The target is an HTH arsR-type domain-containing protein from Maritalea.

Target sequence: MLSREQIEDAASLAHAFSSTTRMQILLELLQGERCVEELSKLTEYNAANCSQHLQLLRRLKIVRAFRRGHSNFYCLEHTEHVRSVLCALSQQSEV

Starting minibinder sequence: SLSLEEKMRVFKAIYDTLMAAARKSGSREAEEQVLEVVEELFESFRPGASEEELRRFREAMLRQ

The predicted pose of the binder on its target:
């Protein structure tokens, strides 16, 4: 039987990837830590929009935030399943 | 909003990750459960998916 945690993690990832904006944010975070301003520039979505998506991703336990100076930075959670799915998607999009 | 092809890639990645974990555990019951779980998630995103869409979904998940 699949564990409750495995089922919940799969559901969280499906929810996270239901938005093109969130998928773009996550692929940028796979490349490194970013603040909201950097993500806004990299994805071409405004900072408020990016912040709303990051709050959802944080609630889903897919990203975490930390302070550096006066700014909040975001990175991927260290869970193996999040990184495995993102790496697989990144490889599928490579030419 | 994601295209159907993009959604299929997302669900394939989730399926493959769950299947790898199920195979590592050695549980045949877990392996048999993976498709059911992932299909239920797909249906929750796309209520009323056509029979052809579900057939294509299952085919995509089972492809090696």
């Amino acid at each position: 039987m699949l564990s409750r945690e495995q089922i919940e993690d799969a559901a969280s990832l499906a929810h996270a990837f239901s938005s093109t904006t969130r998928m773009q944010i996550l692929l940028e975070l796979l490349q490194g830590e970013r603040c909201v301003e950097e993500l806004s520039k990299l994805t071409e979505y405004n900072a408020a929009n990016c912040s709303q998506h990051l709050q959802l991703l944080r609630r889903l336990k897919i990203v975490r935030a930390f302070r550096r100076g006066h700014s909040n930075f975001y990175c991927l959670e260290h869970t193996e399943h999040v990184r495995s799915v993102l790496c697989a998607l990144s490889q599928q999009s490579e030419v | 909003s994601l295209s159907l092809e993009e959604k299929m890639r997302v669900f394939k990645a989730i399926y493959d990750t769950l299947m790898a974990a199920a195979r590592k555990s050695g549980s045949r019951e877990a392996e048999e459960q993976v498709l059911e779980v992932v299909e239920e998630l797909f249906e929750s995103f796309r209520p009323g998916a056509s029979e052809e869409e579900l057939r294509r979904f299952r085919e995509a998940m089972l492809r090696q």

All structures and binding effects described here are computed, not measured.

When introduced into the starting binder, which is the first template, S27A is predicted to impair binding severely. The binder's Ser27 sits in a loop and hydrogen-bonds to the backbone of target Met1. Alanine lacks the hydroxyl for that bond, and the variant cannot be placed on the target with confidence. The serine may help secure the target's N-terminus.

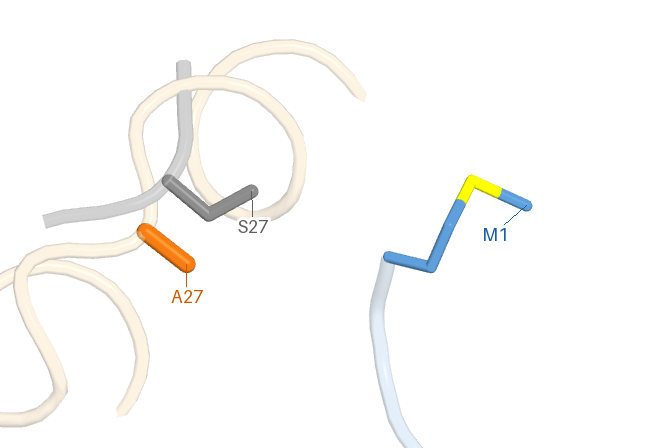
S27A beside target Met1, with the old side chain in gray, the new one in orange and the target in blue. These views use one predicted model apiece and draw its polar contacts as dashes; the text follows the consensus of the predictions, so the two can differ.

A30R is expected to weaken binding sharply. Ala30, in the binder's second helix, lies against target Met1, and with arginine there no reliable complex emerges. A long, charged side chain probably does not fit where a methyl group meets the methionine.

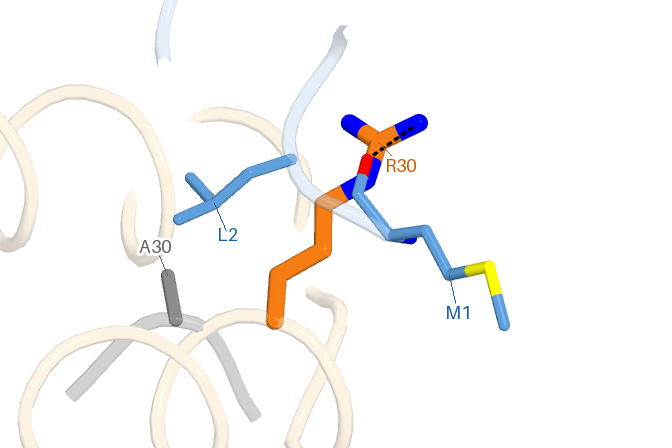
A30R with target Met1 and Leu2.

Variant F45E is predicted to be affinity-enhancing and becomes the template. Phe45, in the binder's second helix, rests on target Ala14 and His15. Glutamate keeps both contacts and adds a hydrogen bond to His15, which a phenyl ring cannot offer. That bond plausibly outweighs the packing lost elsewhere, between binder Arg9 and target Gln92 and between binder Ala13 and target Val85.

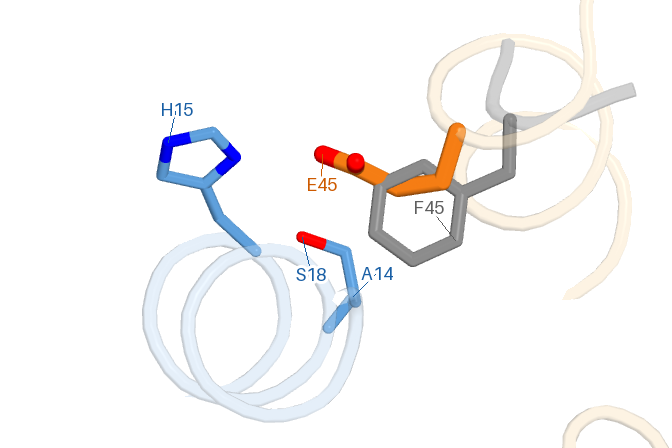
F45E with target Ala14, His15 and Ser18.

The E29K change hurts predicted binding badly. Glu29, in the binder's second helix, leans on target Met1, whereas lysine only grazes it. Binder Arg9 regains its contact with target Gln92, but this does not compensate. Besides the loss of packing, a positive charge may be unwelcome near the target's free amino terminus.

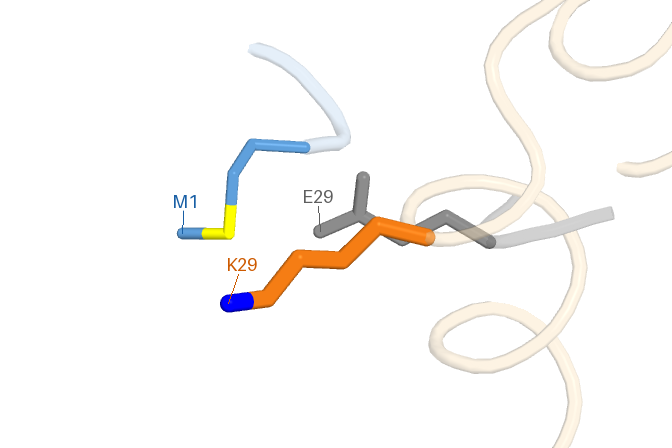
E29K with target Met1.

When introduced together, E5S+V10H are predicted to impair binding severely. Both lie in the binder's first helix, where Glu5 has no lasting target contact and Val10 nestles against target Phe17 and Leu89. The variant has no dependable bound arrangement. A polar ring seems a poor match for those hydrophobic partners, though the two mutations are not tested separately.

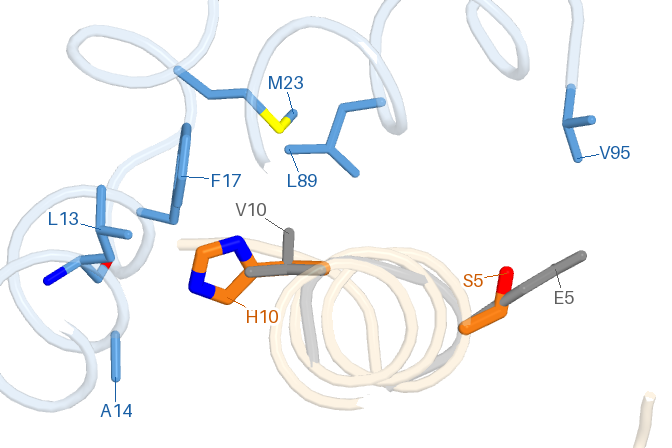
E5S+V10H laid onto the template's pose, with target residues including Phe17, Met23, Leu89 and Val95.

E5K+E45L is expected to weaken binding. Binder position 5 makes no stable contact as either glutamate or lysine. At binder position 45, leucine still touches target Ala14 but gives up both the packing and the hydrogen bond with His15. That loss is a plausible cause, although an effect of the charge reversal at position 5 cannot be excluded.

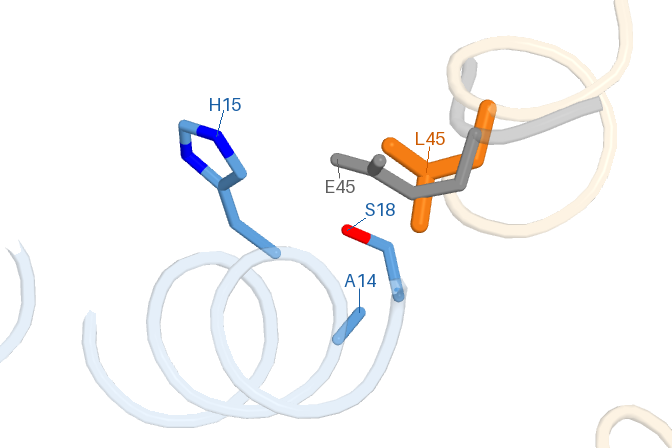
E45L with target Ala14, His15 and Ser18.

Variant F11I+Q33I is modelled as strongly affinity-lowering. In the template, Phe11 of the first helix covers target Ala14, while Gln33 of the second lies along target Met1 and Leu2 and hydrogen-bonds to the Leu2 backbone. The isoleucines remove both an aromatic ring and a hydrogen-bonding amide, and the binder's placement becomes uncertain. Either mutation or both could be responsible.

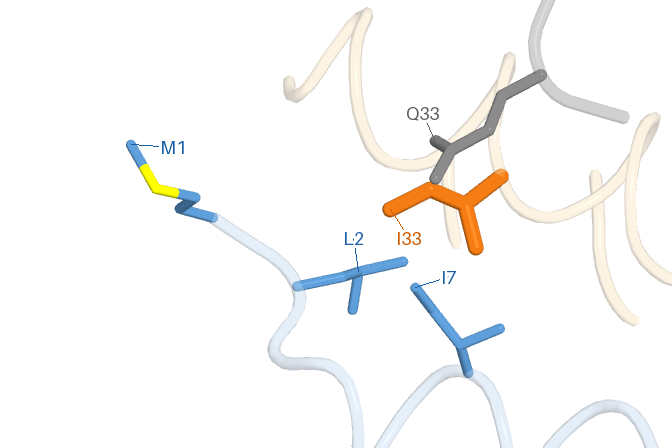
Q33I with target Met1, Leu2 and Ile7.

The E5P change is neutral for predicted binding, and the template keeps Glu5. Neither residue engages the target consistently. Proline usually disrupts a helix, but this position is near the start of the binder's first helix, where its missing backbone NH probably costs little.

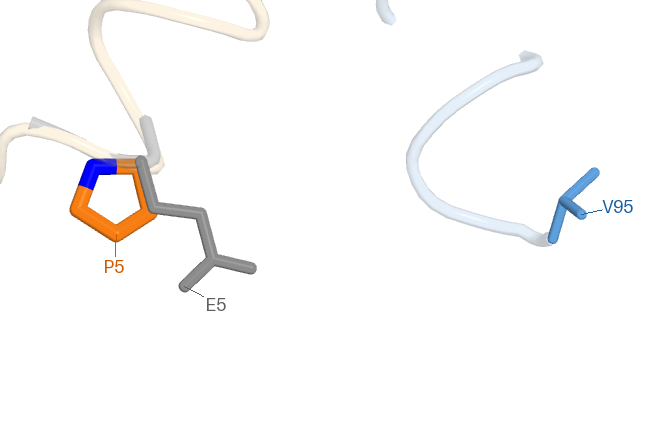
E5P with target Val95.

When introduced into the template, E5R+L18H is predicted to impair binding greatly. Binder Glu5 has no regular partner, while Leu18, further along the first helix, touches target His81. No convincing complex forms with the pair of mutations. Putting a polar ring in place of an interface leucine may spoil the packing, but this variant alone cannot assign the blame.

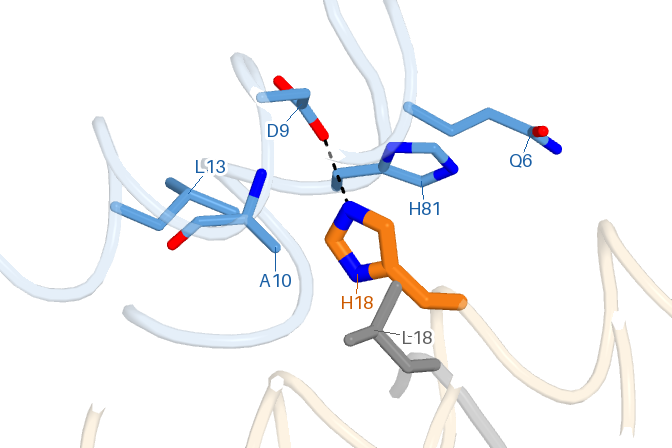
L18H with target Gln6, Asp9, Ala10, Leu13 and His81.

V10Y+E45L is expected to weaken binding sharply. The template's Val10 meets target Phe17 and Leu89, and its Glu45 bonds to target His15, whereas the variant finds no well-defined position. Tyrosine may be too large for the valine's space, and leucine cannot make the hydrogen bond. Their shares of the damage are unresolved.

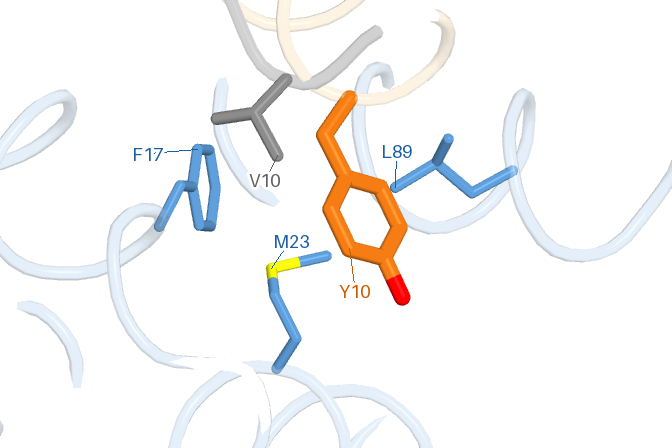
V10Y with target Phe17, Met23 and Leu89.

Variant T17I+A60F is predicted to be strongly affinity-enhancing and becomes the template, with Glu45 retained. In the binder's first helix, Thr17 touches target His81 and Val85, and the more hydrophobic isoleucine touches just His81. In the third helix, Ala60 has no persistent contact, but phenylalanine reaches Val95 at the target's C-terminus.

Binder Glu5 and Met8 now also meet Val95, and binder Glu6 meets target Leu89. Meanwhile, binder Ala13 loses target Leu89 and binder Ile14 loses target Val85. One reading is that Phe60 completes a cradle for the target's tail while Ile17 offers His81 a better nonpolar surface, but the gain can be credited only to the pair.

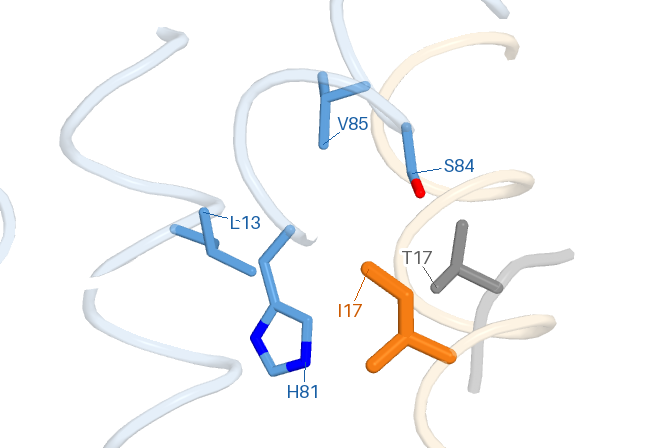
T17I with target Leu13, His81, Ser84 and Val85.

The E6M change is computed to be neutral for binding and is not carried forward. In the binder's first helix, Glu6 contacts target Leu89, whereas methionine contacts target Met23. Binder Glu5 and Met8 lose touch with target Val95, and binder Arg9 loses a hydrogen bond to the backbone of target Ser93. The new hydrophobic contact may offset these losses.

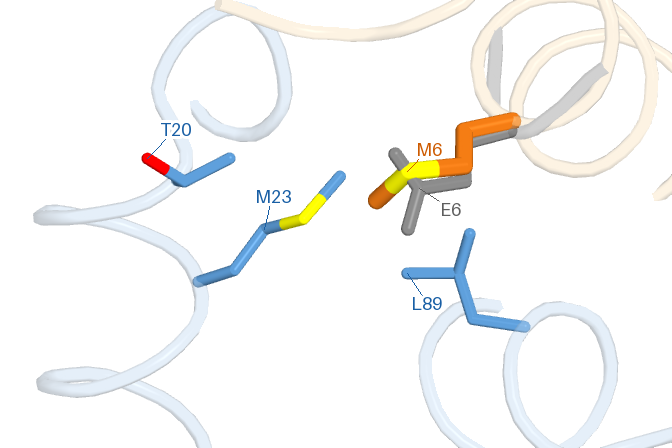
E6M with target Thr20, Met23 and Leu89.

When introduced into this binder, E5A has no appreciable effect on predicted binding, so the template stands. Alanine touches target Val95 as binder Glu5 does, which suggests that the contact needs neither a charge nor a long side chain.

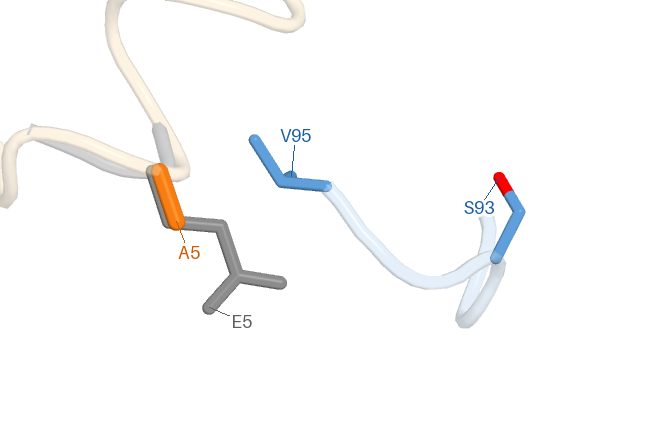
E5A with target Ser93 and Val95.

Q33E is expected to leave binding about as is, and it is not adopted. Like binder Gln33, glutamate lies against target Leu2 and hydrogen-bonds to its backbone, although the contact with target Met1 goes. Both side chains can accept a hydrogen bond, which may be what matters here. The isoleucine in F11I+Q33I cannot.

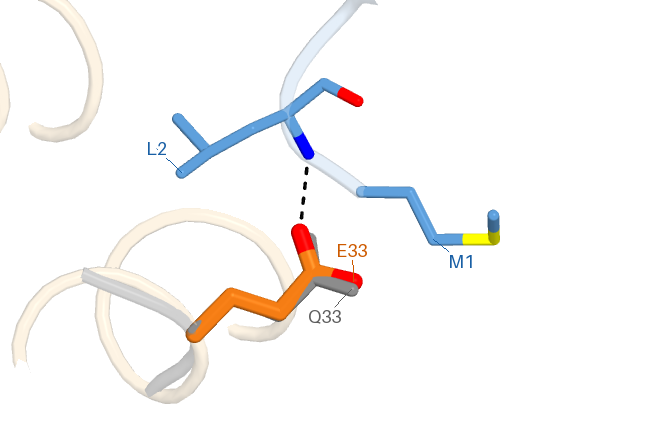
Q33E with target Met1 and Leu2.

Variant I17L is modelled as affinity-lowering. Leucine still meets target His81, but the hold on the target's tail loosens: binder Met8 and Phe60 lose Val95, and binder Arg9 loses its bond to the Ser93 backbone. Since the two residues are isomers, shape seems to count beyond hydrophobicity. The β-branched isoleucine may seat the first helix in a way that supports those distant contacts.

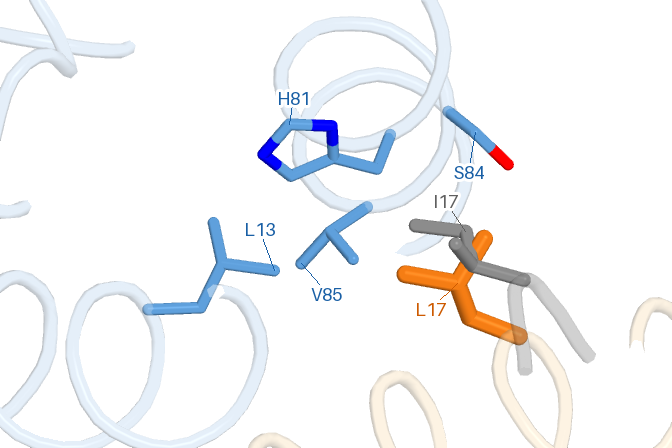
I17L with target Leu13, His81, Ser84 and Val85.

The D16N+Q33E change is neutral for predicted binding, leaving the template unaltered. Position 16, in the binder's first helix, has no settled target contact as aspartate or asparagine. Binder Glu33 again loses target Met1 but preserves the packing and backbone bond with Leu2, in line with the result for Q33E alone.

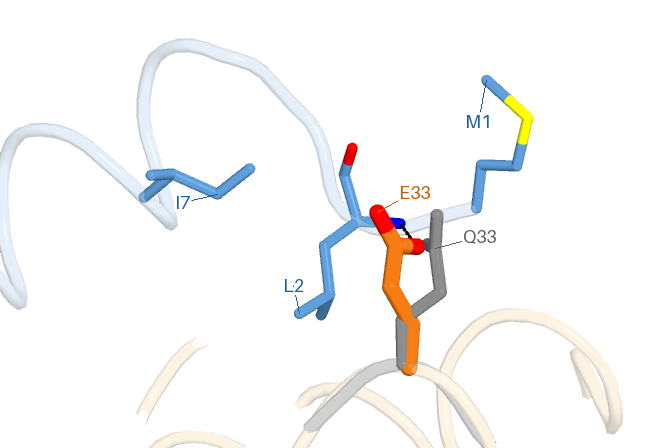
Q33E with target Met1, Leu2 and Ile7.

When introduced together, E5A+E43K have essentially no effect on computed binding, and neither is kept. Binder Ala5 maintains the contact with target Val95. Position 43, in the binder's second helix, has no consistent partner before or after, which probably explains why a charge reversal is tolerated there.

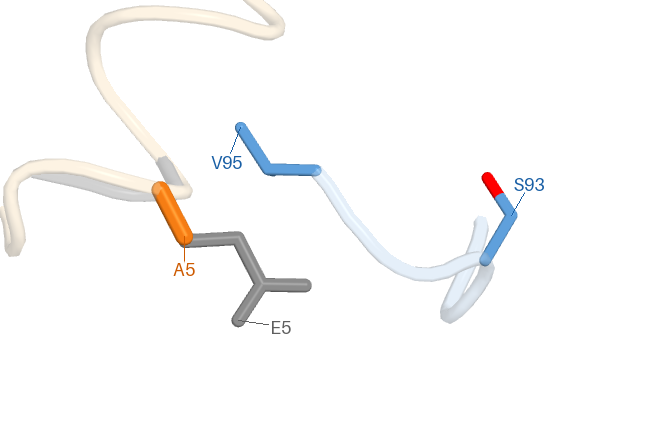
E5A with target Ser93 and Val95.

A13M is expected to weaken binding greatly. Ala13, in the middle of the binder's first helix, sits against Val85 on a target helix, and the methionine variant yields no trustworthy complex. The helices probably approach too closely here to admit a long side chain, even a hydrophobic one.

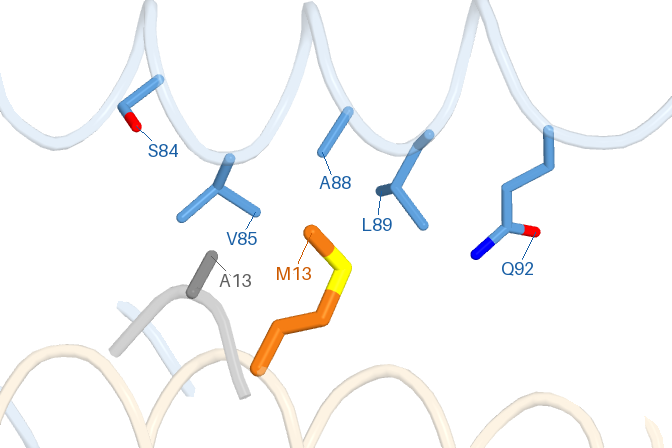
A13M with target Ser84, Val85, Ala88, Leu89 and Gln92.

Variant E5R is predicted to be affinity-preserving and does not replace the template. Arginine keeps binder Glu5's contact with target Val95 and adds a hydrogen bond to the backbone of target Ser93. A bond to a loop that is likely solvent-exposed may be worth little. This tolerance also points to L18H as the problem in E5R+L18H, though that variant is built on an earlier template.

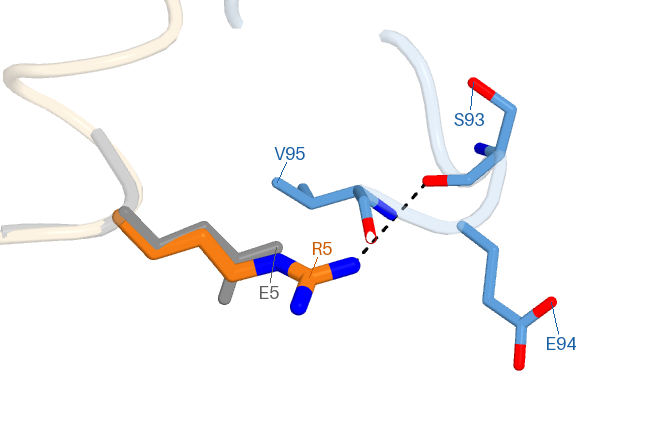
E5R with target Ser93, Glu94 and Val95.

The best design overall is T17I+F45E+A60F. It is predicted to bind far better than the starting binder, and its interface is modelled with confidence.

Final sequence: SLSLEEKMRVFKAIYDILMAAARKSGSREAEEQVLEVVEELFESERPGASEEELRRFREFMLRQ

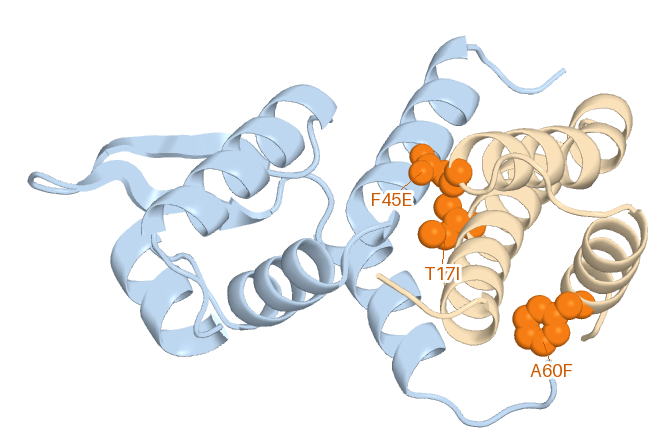
The final complex, with the target in pale blue, the binder in pale orange and the side chains changed by T17I+F45E+A60F as orange spheres.

Against this target, the predictions favor a binder whose first helix lays closely fitted nonpolar side chains on the target's helices. Binder Val10 meets target Phe17, Val85 and Leu89, and binder Ala13 meets Val85. Binder Phe11, Ile14 and Leu18 together cover target Gln6, Ala10, Leu13 and Ala14. Fit appears to matter as much as hydrophobicity: binder position 13 does better with alanine than methionine, and position 17, opposite target His81, does better with isoleucine than leucine.

Around the target's N-terminus, the predictions favor a small residue at binder position 30 and side chains that hydrogen-bond to the target backbone: Ser27 for Met1, and glutamine or glutamate at position 33 for Leu2. Binder Val34, Val37 and Leu41 continue the nonpolar surface over target Leu2, Ile7, Ala10 and Ala11, though no variant tests them. At binder position 45, a glutamate that bonds to target His15 is preferred over phenylalanine.

At the target's C-terminal tail, the favored design has binder Met8 and Phe60 against Val95, with binder Arg9 bonding to the backbone of Gln91 and Ser93. The benefit of Phe60 is seen only together with Ile17. Binder position 5 accepts very different residues, and the variants tried at positions 6, 16 and 43 change predicted binding little.

The predictions argue against bulk at binder positions 13 and 30, loss of the hydroxyl at 27 and lysine at 29. With less certainty, because the evidence comes from paired mutations, they also argue against polar rings at 10 and 18, leucine at 45, and isoleucines at 11 and 33 together.